# Substitutions in a nanobody modelled against a halobacterial CGCGG family protein

The target was a CGCGG family rSAM-modified RiPP protein from Halobacteria, possibly a single domain of it: MTTDSRPADHDRETPDSATDRVHDTSWSANLEHPRHAADRDLVVSEAVAAVEHTTAGHHVNLVTHGDHGHPETYLYDALAERFDGVAYEYVEQCGCGGHVTRVYVE

The starting binder was a 121-residue nanobody (VHH): EVQLVESGGGLVQPGGSLRLSCAASGSIDRFGDMAWYRQAPGKGRELVAGIQIAGFKDYADSVKGRFTISRDNAKNTLYLQMNSLRPEDTAVYYCAFGDGGSLDDDAFDYWGQGTLVTVSS

The predicted pose of the binder on its target:
């Protein structure tokens, strides 16, 4: 047991995705949950939330579920429409099967 | 829930090597972020090395070039190869697993009980 462990407070009993938290460092958003496989619109909405919750000067790697194919076909237009001037690039398909897009937040 | 069991700690001379293992089991429905943290007596817990869901790795500056993190996805097992060990590497080493998106300690939901590494001449 670590000296820094804290019990989850009661507000964390409701399942939250990491995209609902502000990230002060560069991070990776897991958009490969079973709920994402079933719902491409959820992938898009949580990808937008991930970018919105990434602080300036950092990046987020959006790891999107492979069942929806390459994110250029459905995600990148949504990112460009929502965020003026945000830079992003396709990185790779990871060993997990997901597609990795890196979004740089300025 | 996820259970993490560390192994591979022990007593080693300076310059020696150890390989730590962390077996993850339980209700794992996807890959997550995994990391090794360590805590020396009287000091705070610090990140040693981590590997994010997409396979991206990060290392503390103090261990770069000496330690290598890896993961066997088929066995859900995290490894830390520790070479060129120094007395300041003496600590309890903890495995961590989470879906928090980062390698910060508050991003991890599950922690092992730790394995002691002692580097002593």
């Amino acid at each position: 047991m670590t000296t820094d462990s804290r019990p989850a407070d009661h507000d964390r009993e409701t399942p939250d995705s990491a995209t609902d938290r502000v990230h002060d460092t560069s991070w990776s958003a897991n958009l490969e949950h079973p709920r994402h496989a079933a719902d491409r619109d959820l992938v898009v909405s949580e990808a937008v939330a991930a970018v919105e919750h990434t602080t300036a000067g950092h990046h987020v790697n959006l790891v999107t579920h492979g069942d929806h194919g390459h994110p250029e076909t459905y995600l990148y237009d949504a990112l460009a429409e929502r965020f003026d001037g945000v830079a992003y690039e396709y990185v790779e398909q990871c060993g997990c099967g997901g597609h990795v897009t890196r979004v740089y937040v300025e | 829930e996820v259970q993490l069991v560390e192994s591979g700690g022990g007593l080693v001379q300076p310059g020696g090597s150890l390989r730590l293992s962390c077996a993850a089991s339980g209700s794992i429905d996807r890959f997550g972020d995994m990391a090794w943290y360590r805590q020396a007596p009287g000091k705070g817990r610090e990140l040693v090395a981590g590997i994010q869901i997409a396979g991206f790795k990060d290392y503390a500056d103090s261990v770069k070039g000496r330690f290598t993190i890896s993961r066997d996805n088929a066995k859900n097992t995290l490894y830390l190869q520790m070479n060129s060990l120094r007395p300041e590497d003496t600590a309890v080493y903890y495995c961590a697993f989470g879906d928090g998106g980062s390698l910060d300690d508050d991003a991890f939901d599950y922690w092992g009980q730790g394995t002691l590494v002692t580097v002593s001449s």

The site spanned target strands bearing S28, N30, N61 and V100, together with nearby R21, H33 and C96. From the binder's CDR1, R30 hydrogen-bonded to target H33 and F31 lay against C96. In CDR2, Q52 hydrogen-bonded to target S28, I53 rested on N30, A54 on V100, and F56 on N61 and V100. In CDR3, D99 hydrogen-bonded to target N30 and H33, and the backbones of G100 and G101 bonded to target R21 and S28, respectively.

All structures and binding outcomes here were computed, and none was measured experimentally. Numbering is sequential along each chain rather than by an antibody scheme. Each mutant was built from, and compared with, the best design so far.

## 1. I53->K

I53->K in CDR2 was predicted to be severely damaging. Isoleucine had rested against target N30, whereas the lysine mutant could not be placed reliably on the target. A charged amine may be costly in a spot suited to a nonpolar group.

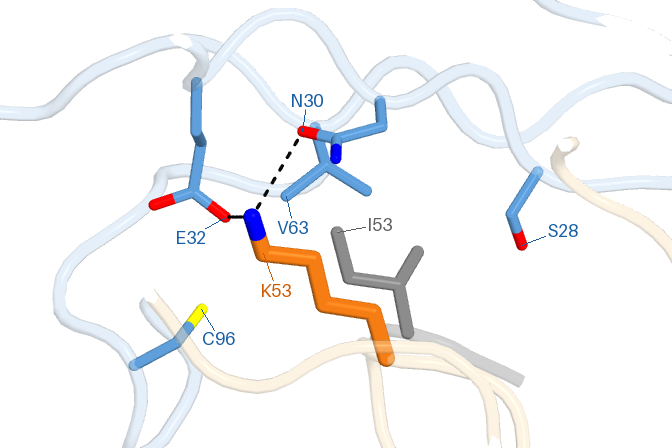
Binder I53->K near target S28, N30 and V63, with the old side chain in gray, the new one in orange and target residues in blue. Throughout, dashed lines are the polar contacts of just the one model drawn; some don't hold up in repeat predictions, and the text doesn't count them.

## 2. I53->F

Predicted binding was improved by I53->F. The ring kept the contact with target N30 and extended it to S28, A29 and V63. Binder A54 also reached V63, while binder D99 lost its hydrogen bonds to target N30 and H33. Broader nonpolar coverage of the strands apparently outweighed that loss, and this became the best design so far.

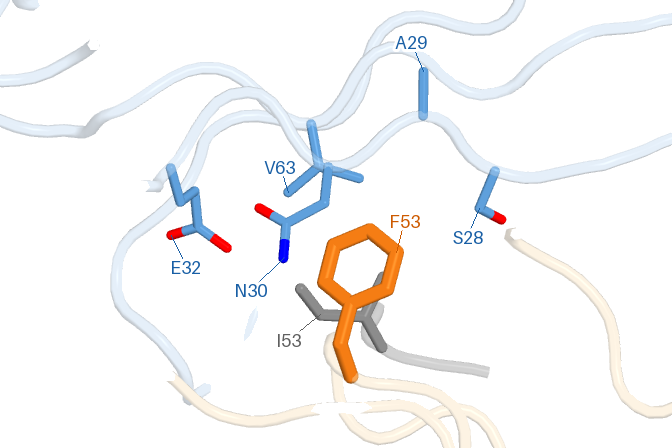
Binder I53->F with target S28, A29, N30 and V63.

## 3. D104->E

D104->E in CDR3 was predicted to be tolerated, leaving binding about the same. Aspartate had only grazed target T25, and the longer glutamate found no lasting partner, so little seemed to be at stake. D104 was kept.

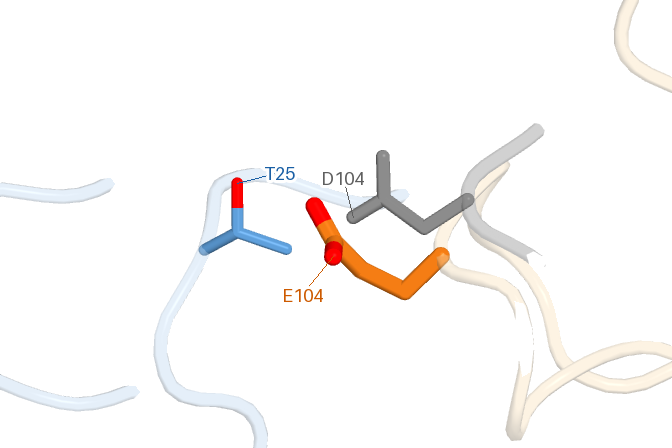
Binder D104->E beside target T25.

## 4. G100->S, D105->E and A107->E

Together, G100->S, D105->E and A107->E in CDR3 were predicted to strengthen binding greatly. Alanine 107 had made no persistent contact, but glutamate formed a salt bridge with target R21. Position 100 stayed in light contact around target A18, R21 and W27, and position 105 remained unengaged.

The binder also repositioned, with its D104 gaining a hydrogen bond to target T25 and its A54 easing away from V63. The salt bridge was a plausible contributor, but its share was not isolated. All three substitutions were retained.

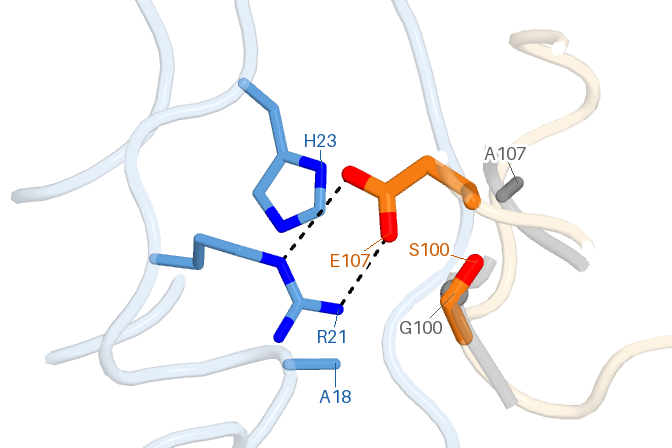
Binder G100->S and A107->E with target A18, R21 and H23.

## 5. R30->Y, A54->L and S102->G

Combining R30->Y, A54->L and S102->G, one in each CDR, sharply reduced predicted binding. Binder R30 had hydrogen-bonded to target H33, A54 had skimmed V63 and C94, and S102 had brushed H23, T25 and W27. No dependable complex emerged for the mutant, so the cause could not be located.

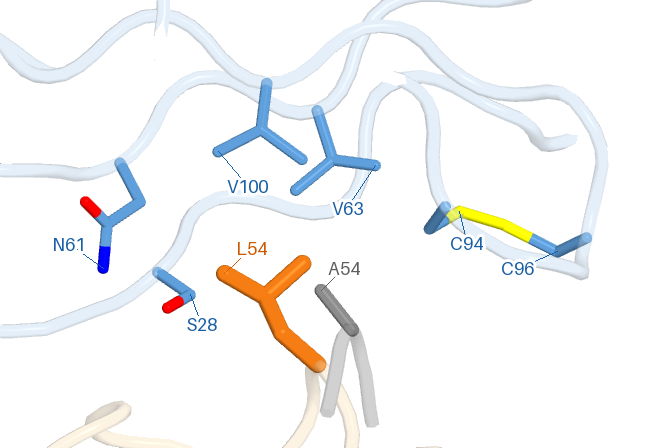
Binder A54->L among target V63, C94, C96 and V100.

## 6. Q52->R

Q52->R in CDR2 was predicted to weaken binding drastically. Glutamine had hydrogen-bonded to target S28, but with arginine the binding mode became uncertain. The added length, the positive charge or both may have been unsuitable beside this strand.

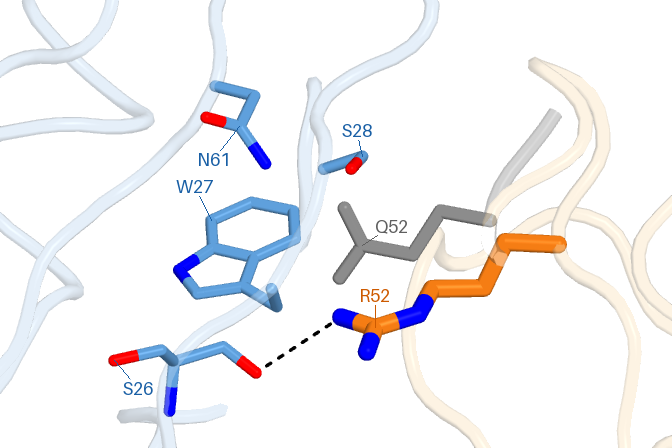
Binder Q52->R near target S26, W27, S28 and N61.

## 7. S102->K

Predicted binding fell steeply with S102->K in CDR3. Where serine had made only glancing contacts, lysine hydrogen-bonded to target T25 and lay against W27. However, it brought a positive charge close to target R21, and binder D104 lost its own bond to T25. Repulsion and the displaced bond may have outweighed the new contacts.

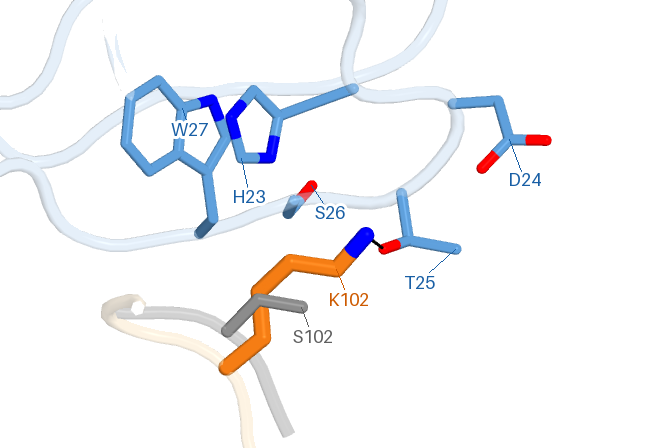
Binder S102->K with target H23, T25 and W27.

## 8. F56->D

F56->D in CDR2 was predicted to be damaging. The ring had covered target N61 and V100; aspartate instead hydrogen-bonded to N61 and formed a salt bridge with target R102. Binder Q52 also gained a bond to the backbone of target S26. These polar gains evidently did not replace the nonpolar cover, perhaps because water competes for such partners.

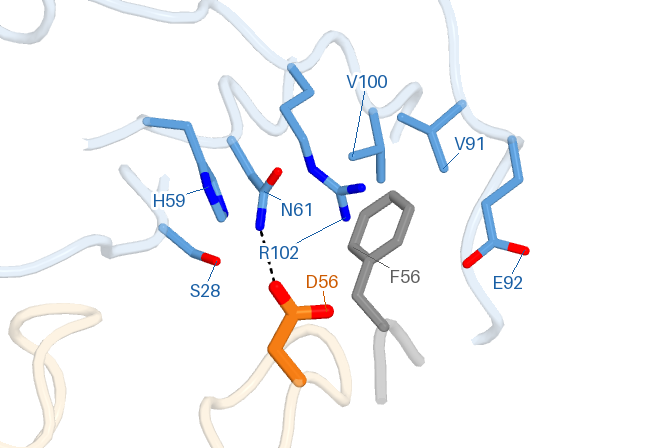
Binder F56->D with target N61, V100 and R102.

## 9. G101->R and S102->K

The CDR3 pair G101->R and S102->K was predicted to be highly damaging. Binder G101 had made a backbone-to-backbone hydrogen bond with target S28, next to the lightly engaged S102, but the mutant had no trustworthy placement. Since S102->K alone had fared very poorly, the arginine's effect remained unknown.

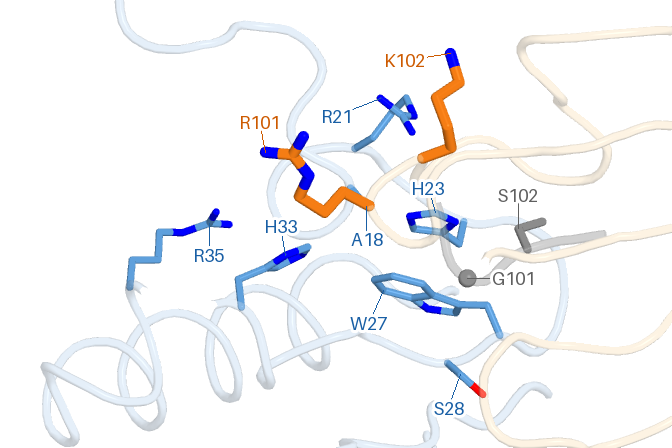
Binder G101->R and S102->K, laid onto the earlier design's pose, near target R21, H23, W27 and S28.

## 10. R30->S and F53->Y

Predicted binding was reduced by R30->S in CDR1 with F53->Y in CDR2. Serine gave up the arginine's hydrogen bond to target H33. Tyrosine hydrogen-bonded to target N30 and still rested on N30 and V63, but no longer on S28 and A29. The hydroxyl may have drawn the ring out of position, although either substitution could have been responsible.

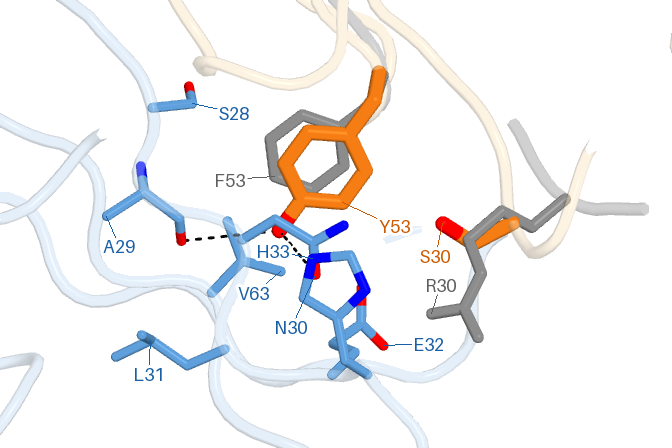
Binder F53->Y and R30->S with target S28, A29, N30, H33 and V63.

## 11. R30->Y and S102->G

R30->Y with S102->G was predicted to weaken binding substantially. Tyrosine lay against target H33 in place of the arginine's hydrogen bond. Glycine kept only a faint contact with target W27, while binder S100 gained a hydrogen bond to R21. Glycine may have loosened CDR3, but the two effects were not separated. The pair thus fared badly even without the A54->L of mutant 5.

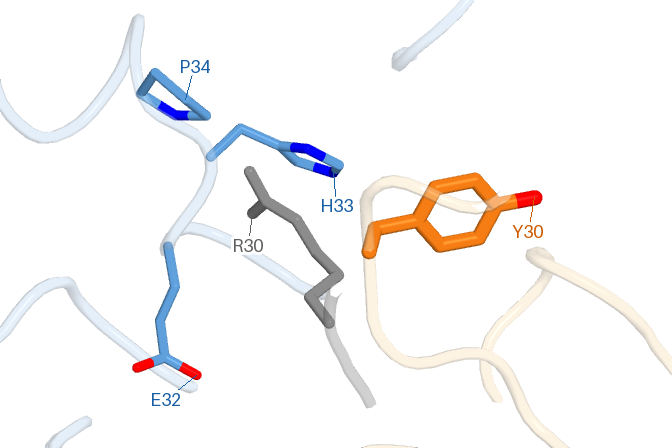
Binder R30->Y beside target E32, H33 and P34.

## 12. Q52->D

Q52->D in CDR2 was predicted to be advantageous. Aspartate hydrogen-bonded to target S28 just as glutamine had, so the contacts alone did not explain the gain. A short, negatively charged acceptor may suit this position, which would also fit the result with arginine. D52 was adopted.

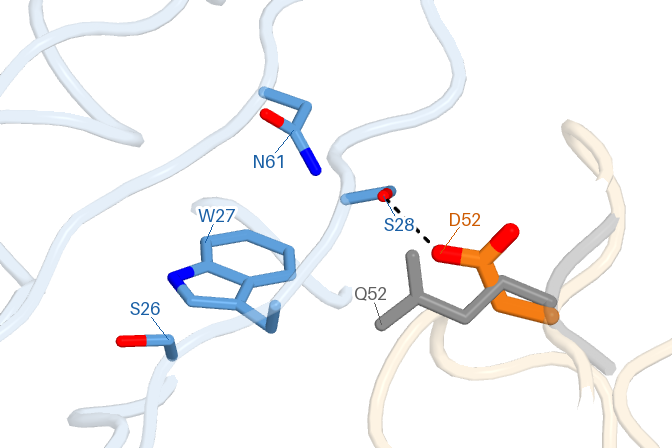
Binder Q52->D with target S26, W27, S28 and N61.

## 13. R30->S and E107->W

With R30->S and E107->W, predicted binding was improved. By this stage binder R30 had no regular partner, and serine had none either. At CDR3 position 107, the salt bridge to target R21 gave way to a tryptophan lying against A18, R21 and H23, while binder D104 lost contact with T25.

An indole can cover both a helix methyl group and the flat face of an arginine, making it the likelier contributor, though it was not introduced alone. This mutant became the best design so far.

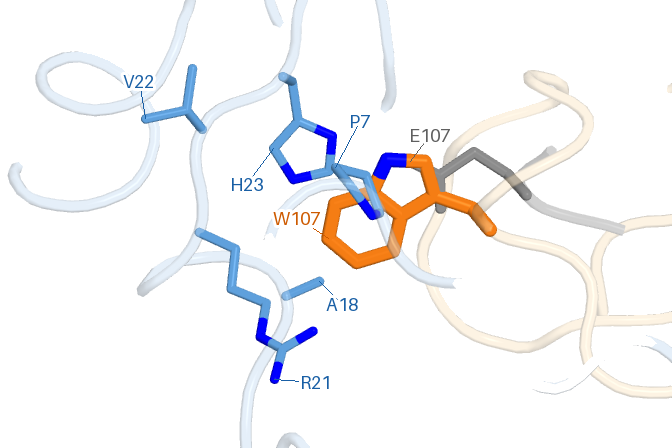
Binder E107->W with target A18, R21 and H23.

## 14. F53->M, S102->G and D106->Y

A large drop in predicted binding followed F53->M, S102->G and D106->Y. Methionine touched target N30, E32 and V63 but left S28 and A29, and glycine merely grazed W27. Tyrosine, replacing an unengaged aspartate, reached target H10 and hydrogen-bonded to R21.

The binder moved, gaining a hydrogen bond from its S30 to target N30 but losing the F56 contacts with target N61 and V100 and the G101 backbone bond to S28. New peripheral contacts seemed to come at the expense of central ones, with no single substitution identifiable as the cause.

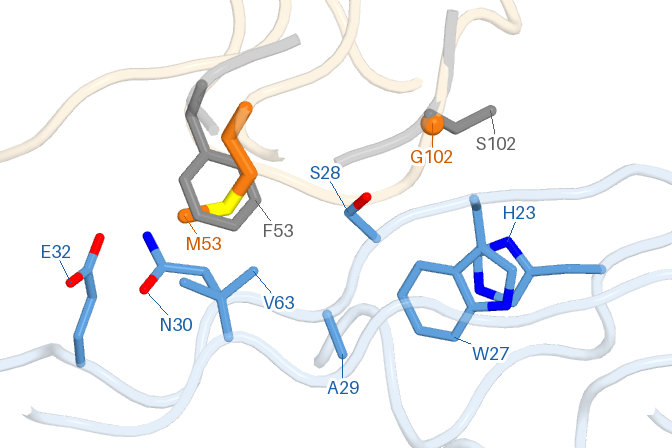
Binder F53->M and S102->G with target W27, S28, A29, N30, E32 and V63.

## 15. W107->A

W107->A was predicted to weaken binding. The indole's spread over target A18, R21 and H23 shrank to a slight touch on R21. The binder resettled and its D104 hydrogen-bonded to target T25, without making up the loss. This supported a contribution from the tryptophan itself, which was kept.

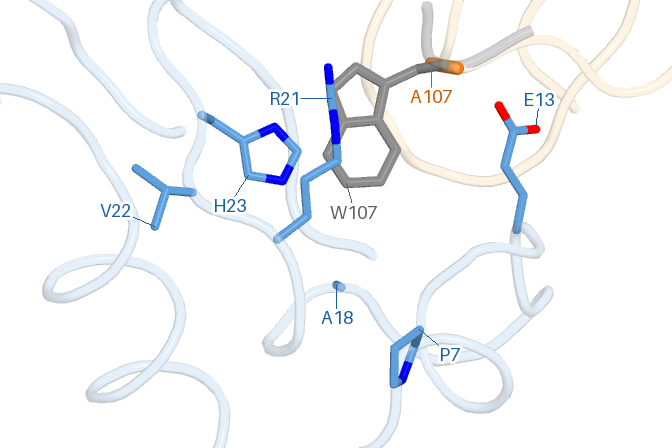
Binder W107->A with target A18, R21 and H23.

## 16. F56->R

F56->R was predicted to be strongly damaging. Phenylalanine had covered target N61, V91 and V100, whereas arginine only skimmed S28, N61 and R102. As with aspartate, the nonpolar cover was lost, and a positive charge near target R102 may explain why the penalty was larger.

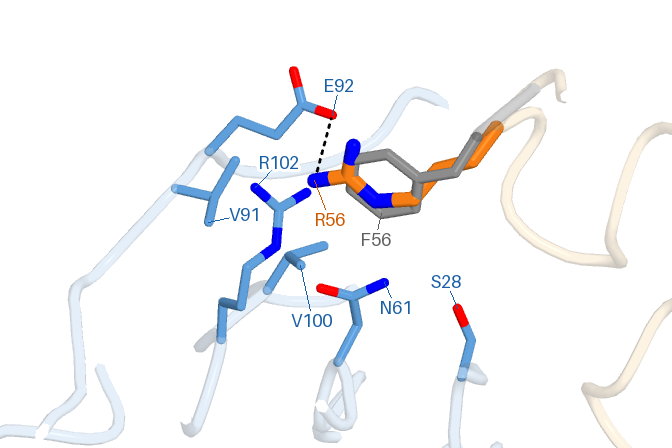
Binder F56->R with target N61, V91, V100 and R102.

## 17. S102->E

S102->E reduced predicted binding. Glutamate turned the serine's light contacts with target H23 and T25 into hydrogen bonds, so the contacts did not account for the decline. Because lysine had also been unfavorable, this position may accommodate long, charged side chains poorly, whatever their sign.

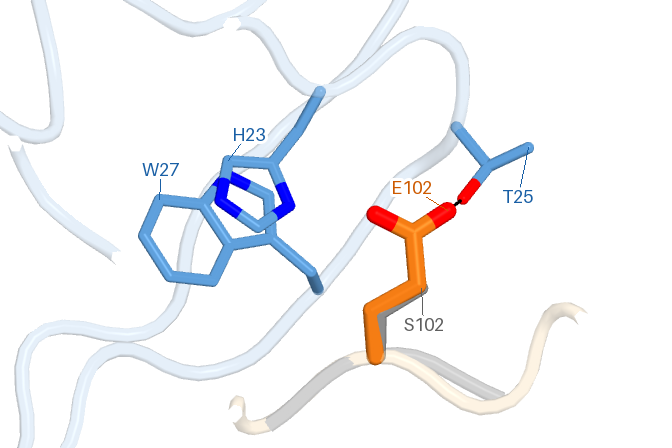
Binder S102->E with target H23, T25 and W27.

## 18. F56->Y, G101->E and S102->H

Predicted binding was greatly reduced by F56->Y, G101->E and S102->H together. They altered the ring over target N61, V91 and V100, the glycine bonded to target S28, and the serine beside W27. The mutant could not be positioned with confidence, and the individual effects remained unresolved.

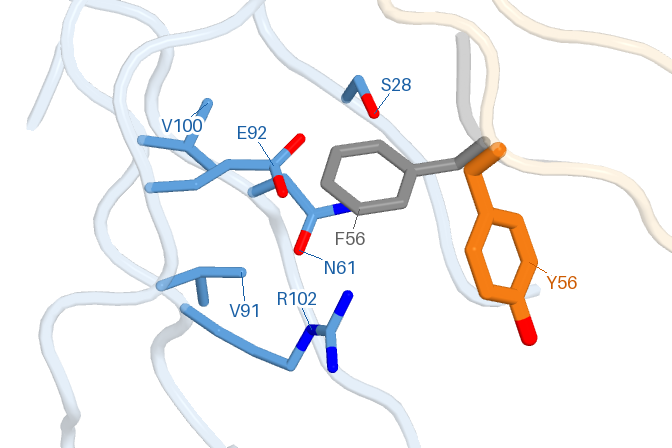
Binder F56->Y, laid onto the earlier design's pose, with target N61, V91, V100 and R102.

## 19. S100->D

Predicted binding was essentially unchanged by S100->D in CDR3. In place of the serine's light contacts, aspartate formed a salt bridge with target R21 and a hydrogen bond to H23, and binder S102 bonded to T25. Meanwhile, binder W107 left target A18 and H23 and met T14. Gains and losses on this shared patch appeared to cancel, and S100 was kept.

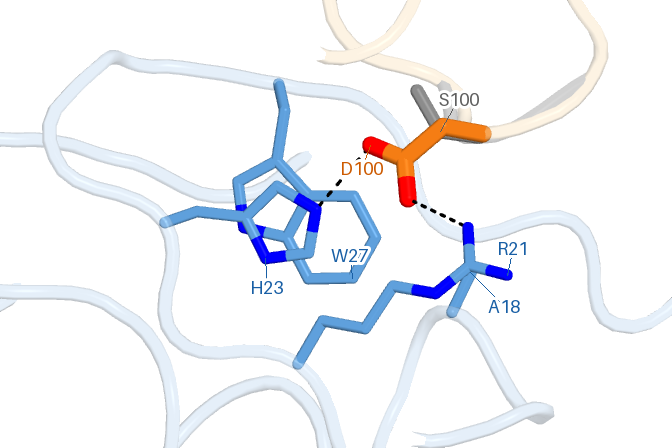
Binder S100->D with target A18, R21, H23 and W27.

## The final design

Mutant 13 was the best overall: EVQLVESGGGLVQPGGSLRLSCAASGSIDSFGDMAWYRQAPGKGRELVAGIDFAGFKDYADSVKGRFTISRDNAKNTLYLQMNSLRPEDTAVYYCAFGDSGSLDEDWFDYWGQGTLVTVSS

It differed from the start by R30->S, Q52->D, I53->F, G100->S, D105->E and A107->W. Its predicted binding was far stronger, and its interface was modelled with confidence.

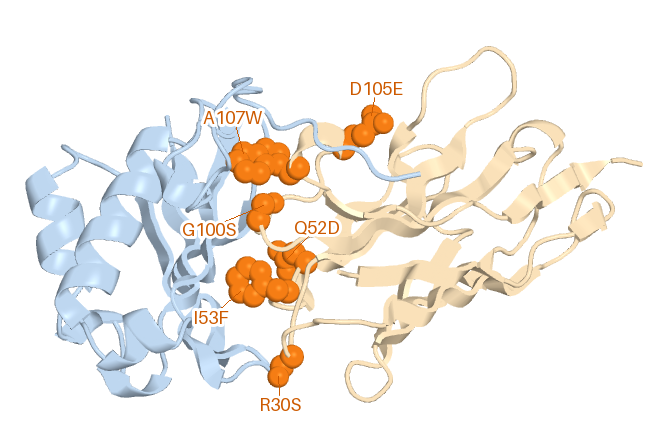
The whole final complex, with the target in pale blue, the binder in pale orange and side chains that differ from the start as orange spheres.

## What the predictions favor

The predictions favored aromatic cover of three target patches: binder F53 on S28, A29, N30 and V63; F56 on N61, V91 and V100; and W107 on A18, R21 and H23. Target S28 was held by the short acidic side chain of binder D52 and the backbone of G101. Binder F31 against target C96 and a salt bridge from binder D109 to target R6 completed the interface, although neither was tested by substitution.

Serine was preferred at binder position 102, and every mutant that replaced it or G101 fared worse, though G101 was never changed alone. The predictions argued against positive side chains at binder positions 52, 53, 56 and 102, and against an acid at 56 or 102. Extra hydrogen bonds or salt bridges brought no predicted benefit when they displaced aromatic contacts.